The target is the C-terminal domain of Spo0A from Evtepia gabavorous, a protein annotated as a sporulation initiation factor; in spore-forming bacteria, Spo0A is the master regulator of entry into sporulation. The binder is a minibinder of 82 residues that meets the target with two long helices. Every structure and every binding outcome described here is computed, not measured at the bench.

Target sequence: MTKTESTIRFLFGASRKDIRPLVHAVDITIKLMFSQGIPMDDIRVTHAVYPQVAKRLKTRSGASPSAKTTARRIQRLANACWDALVERNLVKEFLGTSLRDLQAPRDLLFYLAAFSHLGIPFFEAVKRYPELLFWPGQWWDDKAETHPHT

Starting design: DKDEIKEDLKDVYEIFNFFLRLIKYFINEAAKEAYRKWRRRRGYSDDDYDEYLDKINEMYDLLQEFRQNFKKFLKGFLKSIQ

The site on the target mixes three kinds of surface. Acidic residues (Asp41, Asp42, Asp83, Asp101, Asp107) offer negative charge, basic ones (Arg44, Lys68, Arg72, Arg76) offer positive charge, and a loop carrying Trp135, Trp139 and Trp140 offers broad aromatic faces. The starting design is the first reference. Each variant is compared with the current reference and replaces it only if predicted to bind better.

True or false: the D54V/R67Y variant and the reference are predicted to bind the target about equally?

False; the variant is predicted to bind far worse, and the reference stays. Both positions are on helix 2. In the reference, binder Asp54 forms salt bridges with the target's Lys68 and Arg72, while binder Arg67 pairs with the target's Asp42 and hydrogen-bonds to the backbone of Asp41. The variant's modelled pose is too uncertain for its contacts to be read. A likely reason is charge: neither valine nor tyrosine can replace these salt bridges. The two losses cannot be separated.

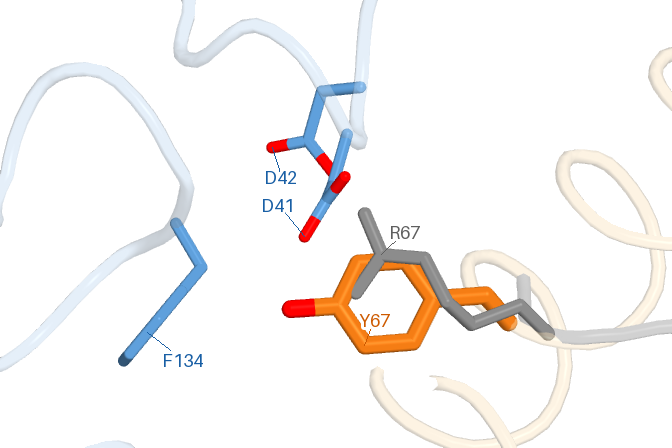
Close-up of R67Y, with the old side chain in gray, the new one in orange and the target's Asp41, Asp42 and Phe134 in blue. Only one of the repeated predictions is pictured each time, with dashes for its possible hydrogen bonds; the text counts only contacts that most of the models share.

Briefly, what does N28D/Q64A do to predicted binding?

It improves it, and this variant becomes the reference. On helix 1, binder Asn28 touches the target's Gln103 and Ala104 and hydrogen-bonds to Asp107; Asp28 keeps only Gln103 and brings a like charge near Asp107. On helix 2, Gln64 gives up a hydrogen bond to the backbone of the target's Ile43, and the smaller Ala64 rests against Asp42 and Arg44. Elsewhere, binder Arg36 now reaches the target's Asp101 and Trp38 reaches Asn79. The direct changes look unfavorable on paper, so the contacts do not really explain the gain.

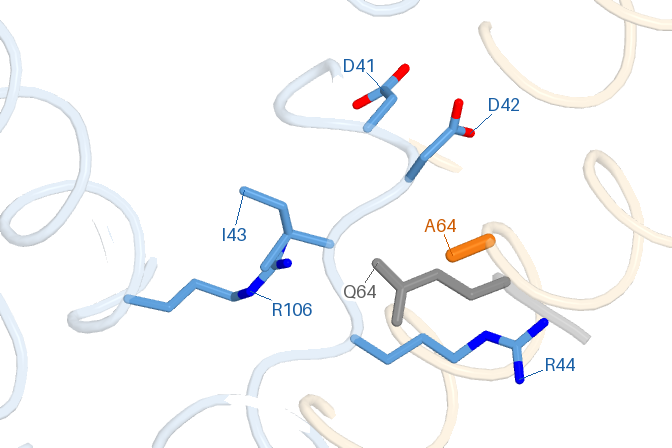
Close-up of Q64A, with the target's Asp41, Asp42, Ile43, Arg44 and Arg106.

Identify the impact of K32G/K71R on the predicted binding strength of this binder.

Predicted binding strength increases, and the reference moves to this variant. Binder Lys32, on helix 1, lies against the target's Asp101 and Gln103 and shares a backbone hydrogen bond with Gln103; Gly32 only grazes Gln103. On helix 2, Arg71 keeps lysine's salt bridge with the target's Asp42 and its contact with Trp139, and adds Trp135. Arginine's flat, charged end plausibly suits a place that is both acidic and aromatic. Still, the substitutions arrive together, so the gain cannot be assigned to either.

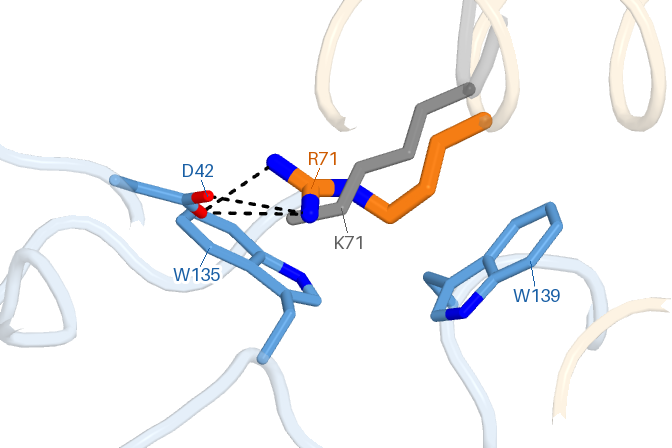
Close-up of K71R, with the target's Asp42, Trp135 and Trp139.

True or false: the A31Y/Y35T variant and the reference are predicted to bind the target about equally?

False; the variant is predicted to bind worse, and the reference is kept. Both substitutions are on helix 1. Binder Ala31 sits against the target's Ala104; Tyr31 keeps that contact and adds Pro105 and a hydrogen bond to Gln75. Binder Tyr35 touches the target's Asn79 and hydrogen-bonds to Asp83, whereas Thr35 merely brushes Asn79. Threonine is probably too short to hold the Asp83 contact. Whether the new tyrosine also does harm is not isolated.

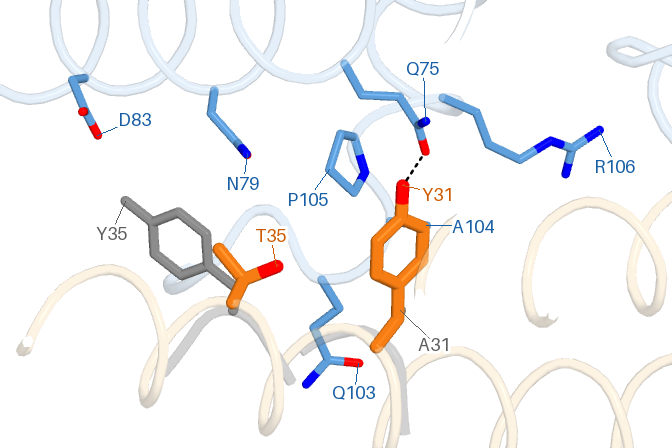
Close-up of A31Y and Y35T, with the target's Gln75, Asn79, Asp83, Gln103, Ala104, Pro105 and Arg106.

Briefly, what does R36K/E65Q do to predicted binding?

It has no clear effect, and the reference stands. Binder Arg36, on helix 1, forms a salt bridge with the target's Asp101, and Lys36 forms the same one. Binder Glu65, on helix 2, rests against the target's Arg44, which Gln65 hardly meets. The simplest inference is that either positive side chain satisfies Asp101, and that the Glu65 contact matters little.

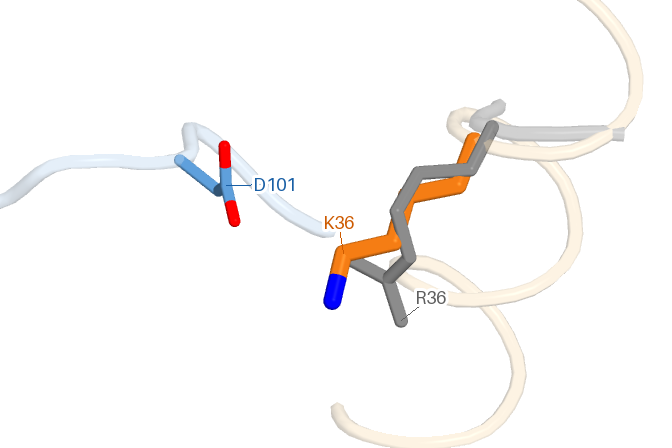
Close-up of R36K, with the target's Asp101.

Identify the impact of R40I/D50E on the predicted binding strength of this binder.

Predicted binding strength is essentially unaffected, so the reference does not change. At the end of helix 1, binder Arg40 has a salt bridge with the target's Asp101; Ile40 has no lasting contact with the target. On helix 2, Glu50 preserves what Asp50 does, touching the target's Arg72 and pairing with Arg76. Glutamate carries the same charge as aspartate, which probably explains why position 50 accepts it. The Arg40 salt bridge appears dispensable, unless a benefit from D50E hides its loss.

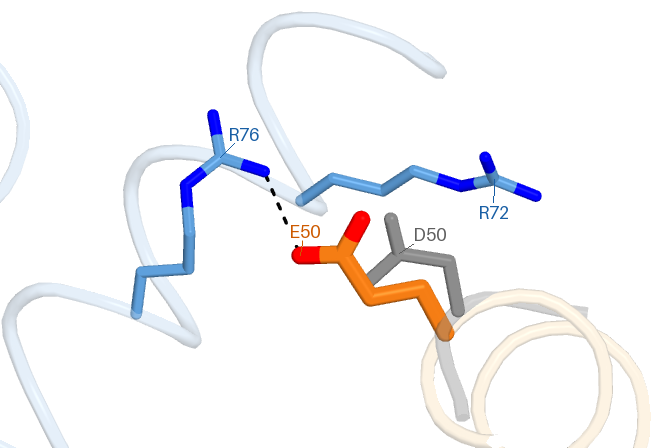
Close-up of D50E, with the target's Arg72 and Arg76.

True or false: the A31P/W38F variant and the reference are predicted to bind the target about equally?

False; the variant is predicted to bind far worse, and the reference remains. Both positions are on helix 1. Pro31 still touches the target's Ala104, as Ala31 does. Phe38 only skims the target's Arg76, where Trp38 makes fuller contact. Binder Glu29 also loses its hydrogen bond to the target's Gln103. Proline tends to disturb a helix when placed inside one, which may account for much of the damage, though the smaller ring at position 38 could contribute.

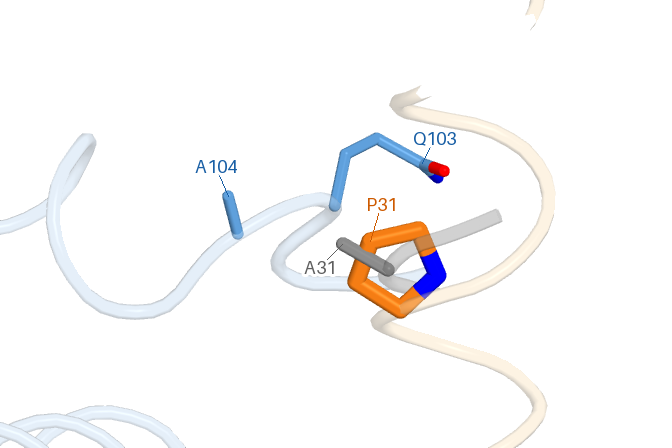
Close-up of A31P, with the target's Gln103 and Ala104.

Briefly, what does N17Q/Y49A do to predicted binding?

It impairs it severely, and the reference is unchanged. Binder Asn17, on helix 1, lightly touches the target's Phe134, and Gln17 does not. Binder Tyr49, on helix 2, hydrogen-bonds to the target's Asn79; Ala49 meets nothing on the target. Alanine has neither the size nor the polar group to do tyrosine's job, so Y49A is the likelier source of the loss, although the pair does not prove it.

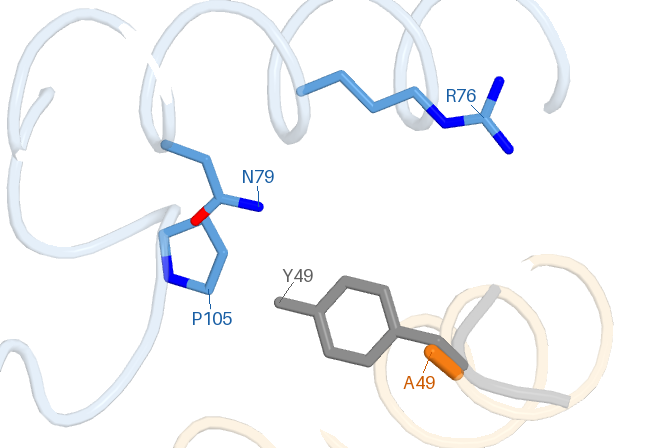
Close-up of Y49A, with the target's Arg76, Asn79 and Pro105.

Identify the impact of R21K/K79Y on the predicted binding strength of this binder.

Predicted binding strength is about the same, and the reference holds. Binder Arg21, on helix 1, forms a salt bridge with the target's Asp41; Lys21 loses it and just grazes Phe134. Position 79, near the end of helix 2, has no steady contact as either lysine or tyrosine. Binder Lys24 moves against Asp41 in the variant, which may soften the loss.

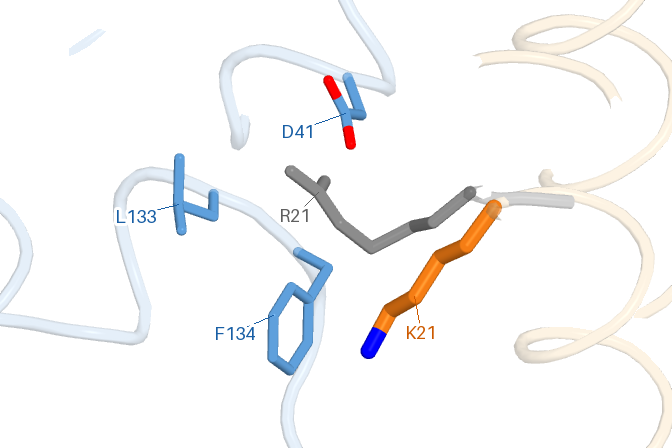
Close-up of R21K, with the target's Asp41, Leu133 and Phe134.

True or false: the R39L/Q68R variant and the reference are predicted to bind the target about equally?

False; the variant is predicted to bind far worse, and the reference stays in place. Binder Arg39, on helix 1, forms a salt bridge with the target's Asp83. Binder Gln68, on helix 2, hydrogen-bonds to the backbone of the target's Asp42. The variant gives no pose reliable enough to show what replaces these contacts. Leucine has no charge to offer Asp83, a plausible part of the cost, but the share due to Q68R is unknown.

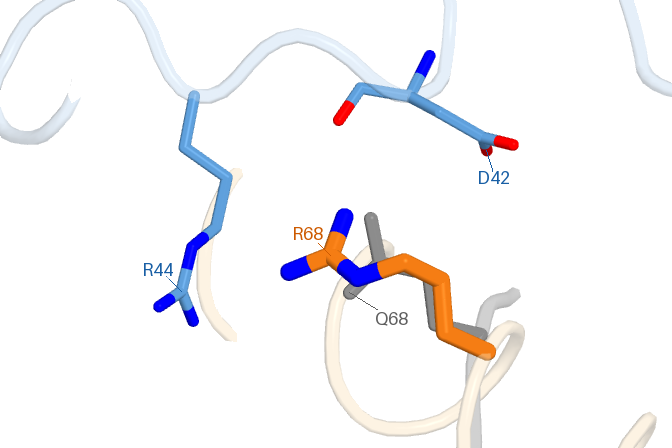
Close-up of Q68R, the variant laid onto the earlier design's pose, with the target's Asp42 and Arg44.

Briefly, what does Y13M/D54F do to predicted binding?

It impairs it, and the reference is retained. On helix 1, binder Tyr13 lies against the target's Trp139, a contact that Met13 nearly loses. On helix 2, binder Asp54 has a salt bridge with the target's Arg72, while Phe54 rests against Lys68 instead. Phenylalanine cannot answer the positive charge there, a probable reason for the drop. Losing an aromatic partner for Trp139 may matter too; the pair leaves this open.

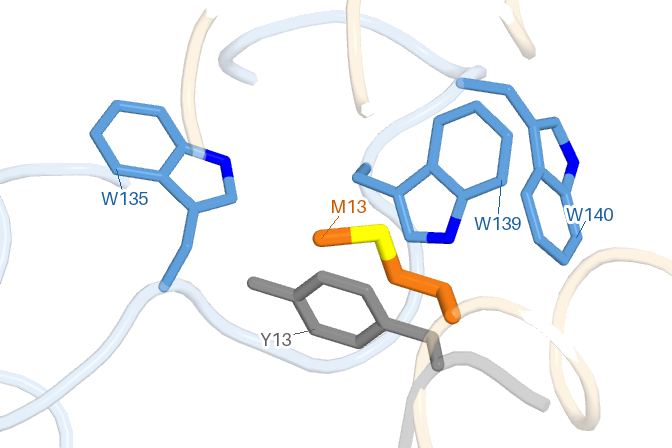
Close-up of Y13M, with the target's Trp135, Trp139 and Trp140.

Identify the impact of L53M/Q82E on the predicted binding strength of this binder.

Predicted binding strength is unaffected, within doubt, and the reference carries on. Binder Leu53, on helix 2, touches the target's Gln75 and Pro105; Met53 keeps Pro105 only. Residue 82, the last of the chain, has no steady contact with the target before or after. Methionine is also greasy and similar in size to leucine, which likely lets it fill the same role.

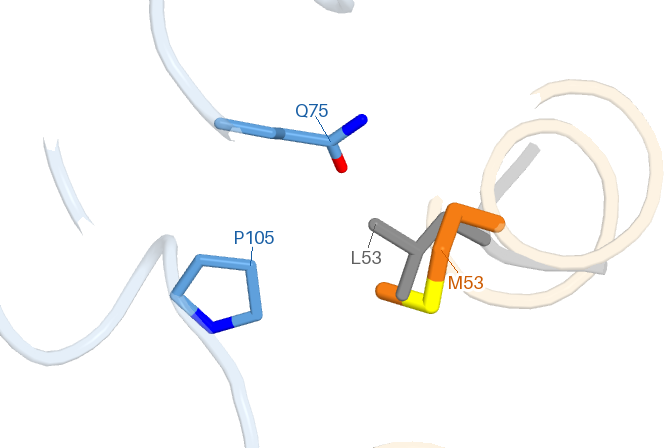
Close-up of L53M, with the target's Gln75 and Pro105.

True or false: the D61Y/L78F variant and the reference are predicted to bind the target about equally?

False; the variant is predicted to bind far worse, and the reference survives. Both positions are on helix 2. Binder Asp61 hydrogen-bonds to the target's Thr46 and His47 and to the backbone of Val45, and also touches Arg44. Tyr61 keeps only the Arg44 contact. Phe78 still meets the target's Trp140, as Leu78 does. The bulk of tyrosine probably does not fit aspartate's polar niche, though L78F is not tested apart from it.

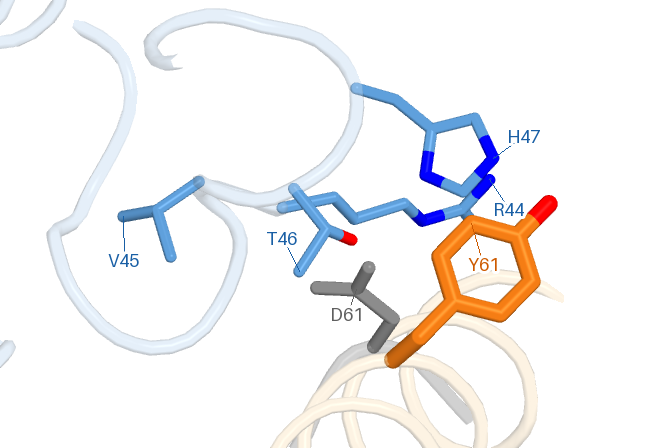
Close-up of D61Y, with the target's Arg44, Val45, Thr46 and His47.

Briefly, what does L53I/Q68N do to predicted binding?

It has no clear effect, and the reference persists. On helix 2, Ile53 keeps leucine's contact with the target's Pro105 but not the one with Gln75. Asn68 loses glutamine's hydrogen bond to the backbone of the target's Asp42, probably because its side chain is shorter. Neither loss shows up in the prediction, although binder Asp46 gains a salt bridge with the target's Arg76 that could compensate.

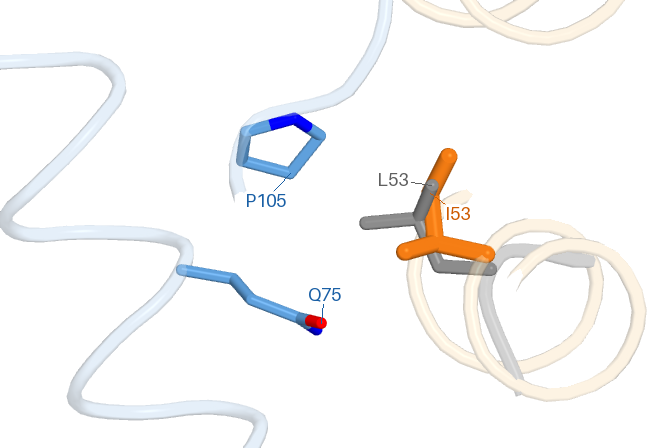
Close-up of L53I, with the target's Gln75 and Pro105.

Identify the impact of Y35R/L78I on the predicted binding strength of this binder.

Predicted binding strength increases, and this variant becomes the reference. On helix 1, binder Tyr35 touches the target's Asn79 and hydrogen-bonds to Asp83. Arg35 hydrogen-bonds to Asn79, forms salt bridges with both Asp83 and Asp101, and touches Leu102, while neighboring Arg36 lets go of Asp101. On helix 2, Ile78 keeps leucine's contact with the target's Trp140. A long, positive side chain between two acidic residues is the likeliest source of the gain, though L78I comes with it.

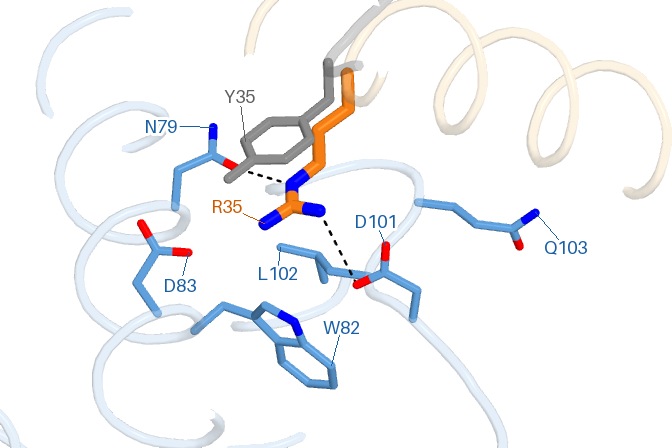
Close-up of Y35R, with the target's Asn79, Trp82, Asp83, Asp101, Leu102 and Gln103.

True or false: the K10A/D54E variant and the reference are predicted to bind the target about equally?

True, about equally, and the reference stays. On helix 1, binder Lys10 touches the target's Gly137 and Trp140; Ala10 keeps only Trp140. On helix 2, Glu54 holds aspartate's salt bridge with the target's Arg72 and adds one with Lys68. Retaining the negative charge plausibly keeps position 54 working.

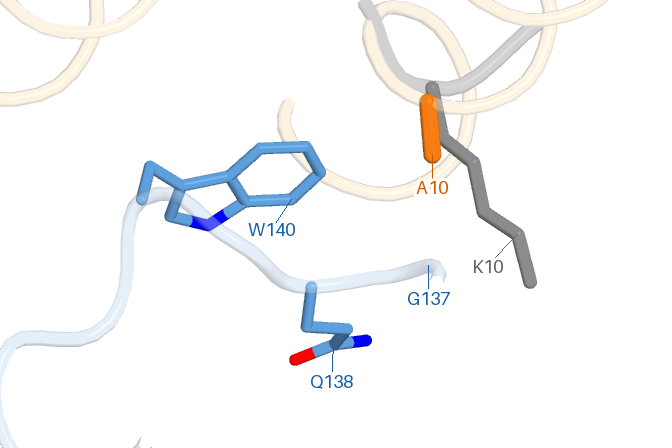
Close-up of K10A, with the target's Gly137, Gln138 and Trp140.

The best design overall is therefore the Y35R/L78I variant, which also carries N28D, Q64A, K32G and K71R. It is predicted to bind far better than the starting design.

Final design: DKDEIKEDLKDVYEIFNFFLRLIKYFIDEAAGEARRKWRRRRGYSDDDYDEYLDKINEMYDLLAEFRQNFRKFLKGFIKSIQ

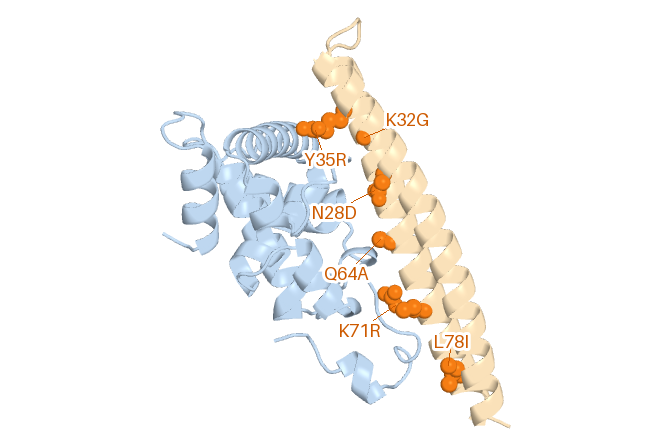
The whole final complex, with the target in pale blue, the binder in pale orange and the side chains that differ from the start as orange spheres.

What does this target want from a binder? The predictions favor matching charge to charge. Toward the target's acidic residues they favor arginine at binder positions 35, 39, 67 and 71: position 35 can reach Asp83 and Asp101, position 39 meets Asp83, and positions 67 and 71 meet Asp42. Toward its basic residues they favor an acid at positions 50 and 54, where aspartate and glutamate seem interchangeable; both variants with a neutral residue at 54 do worse.

Some positions seem to need a particular shape as well. Aspartate at 61 serves the polar patch around Thr46, tyrosine at 49 serves Asn79, and tryptophan at 38 covers Arg76 and Asn79. Tyrosine at 13 suits Trp139, and a greasy residue at 78 suits Trp140. Position 31 is best left as alanine, since both variants that change it, to tyrosine or proline, lose. Other positions look forgiving: 53 accepts several greasy residues, and 10, 21, 36 and 40 tolerate change.

The things to avoid are neutral replacements for the key charged residues, proline within a helix, and small residues where tyrosine or arginine must reach. These lessons keep some doubt, because every variant joins two substitutions and one can mask or exaggerate the other. The benefit of N28D/Q64A in particular remains unexplained.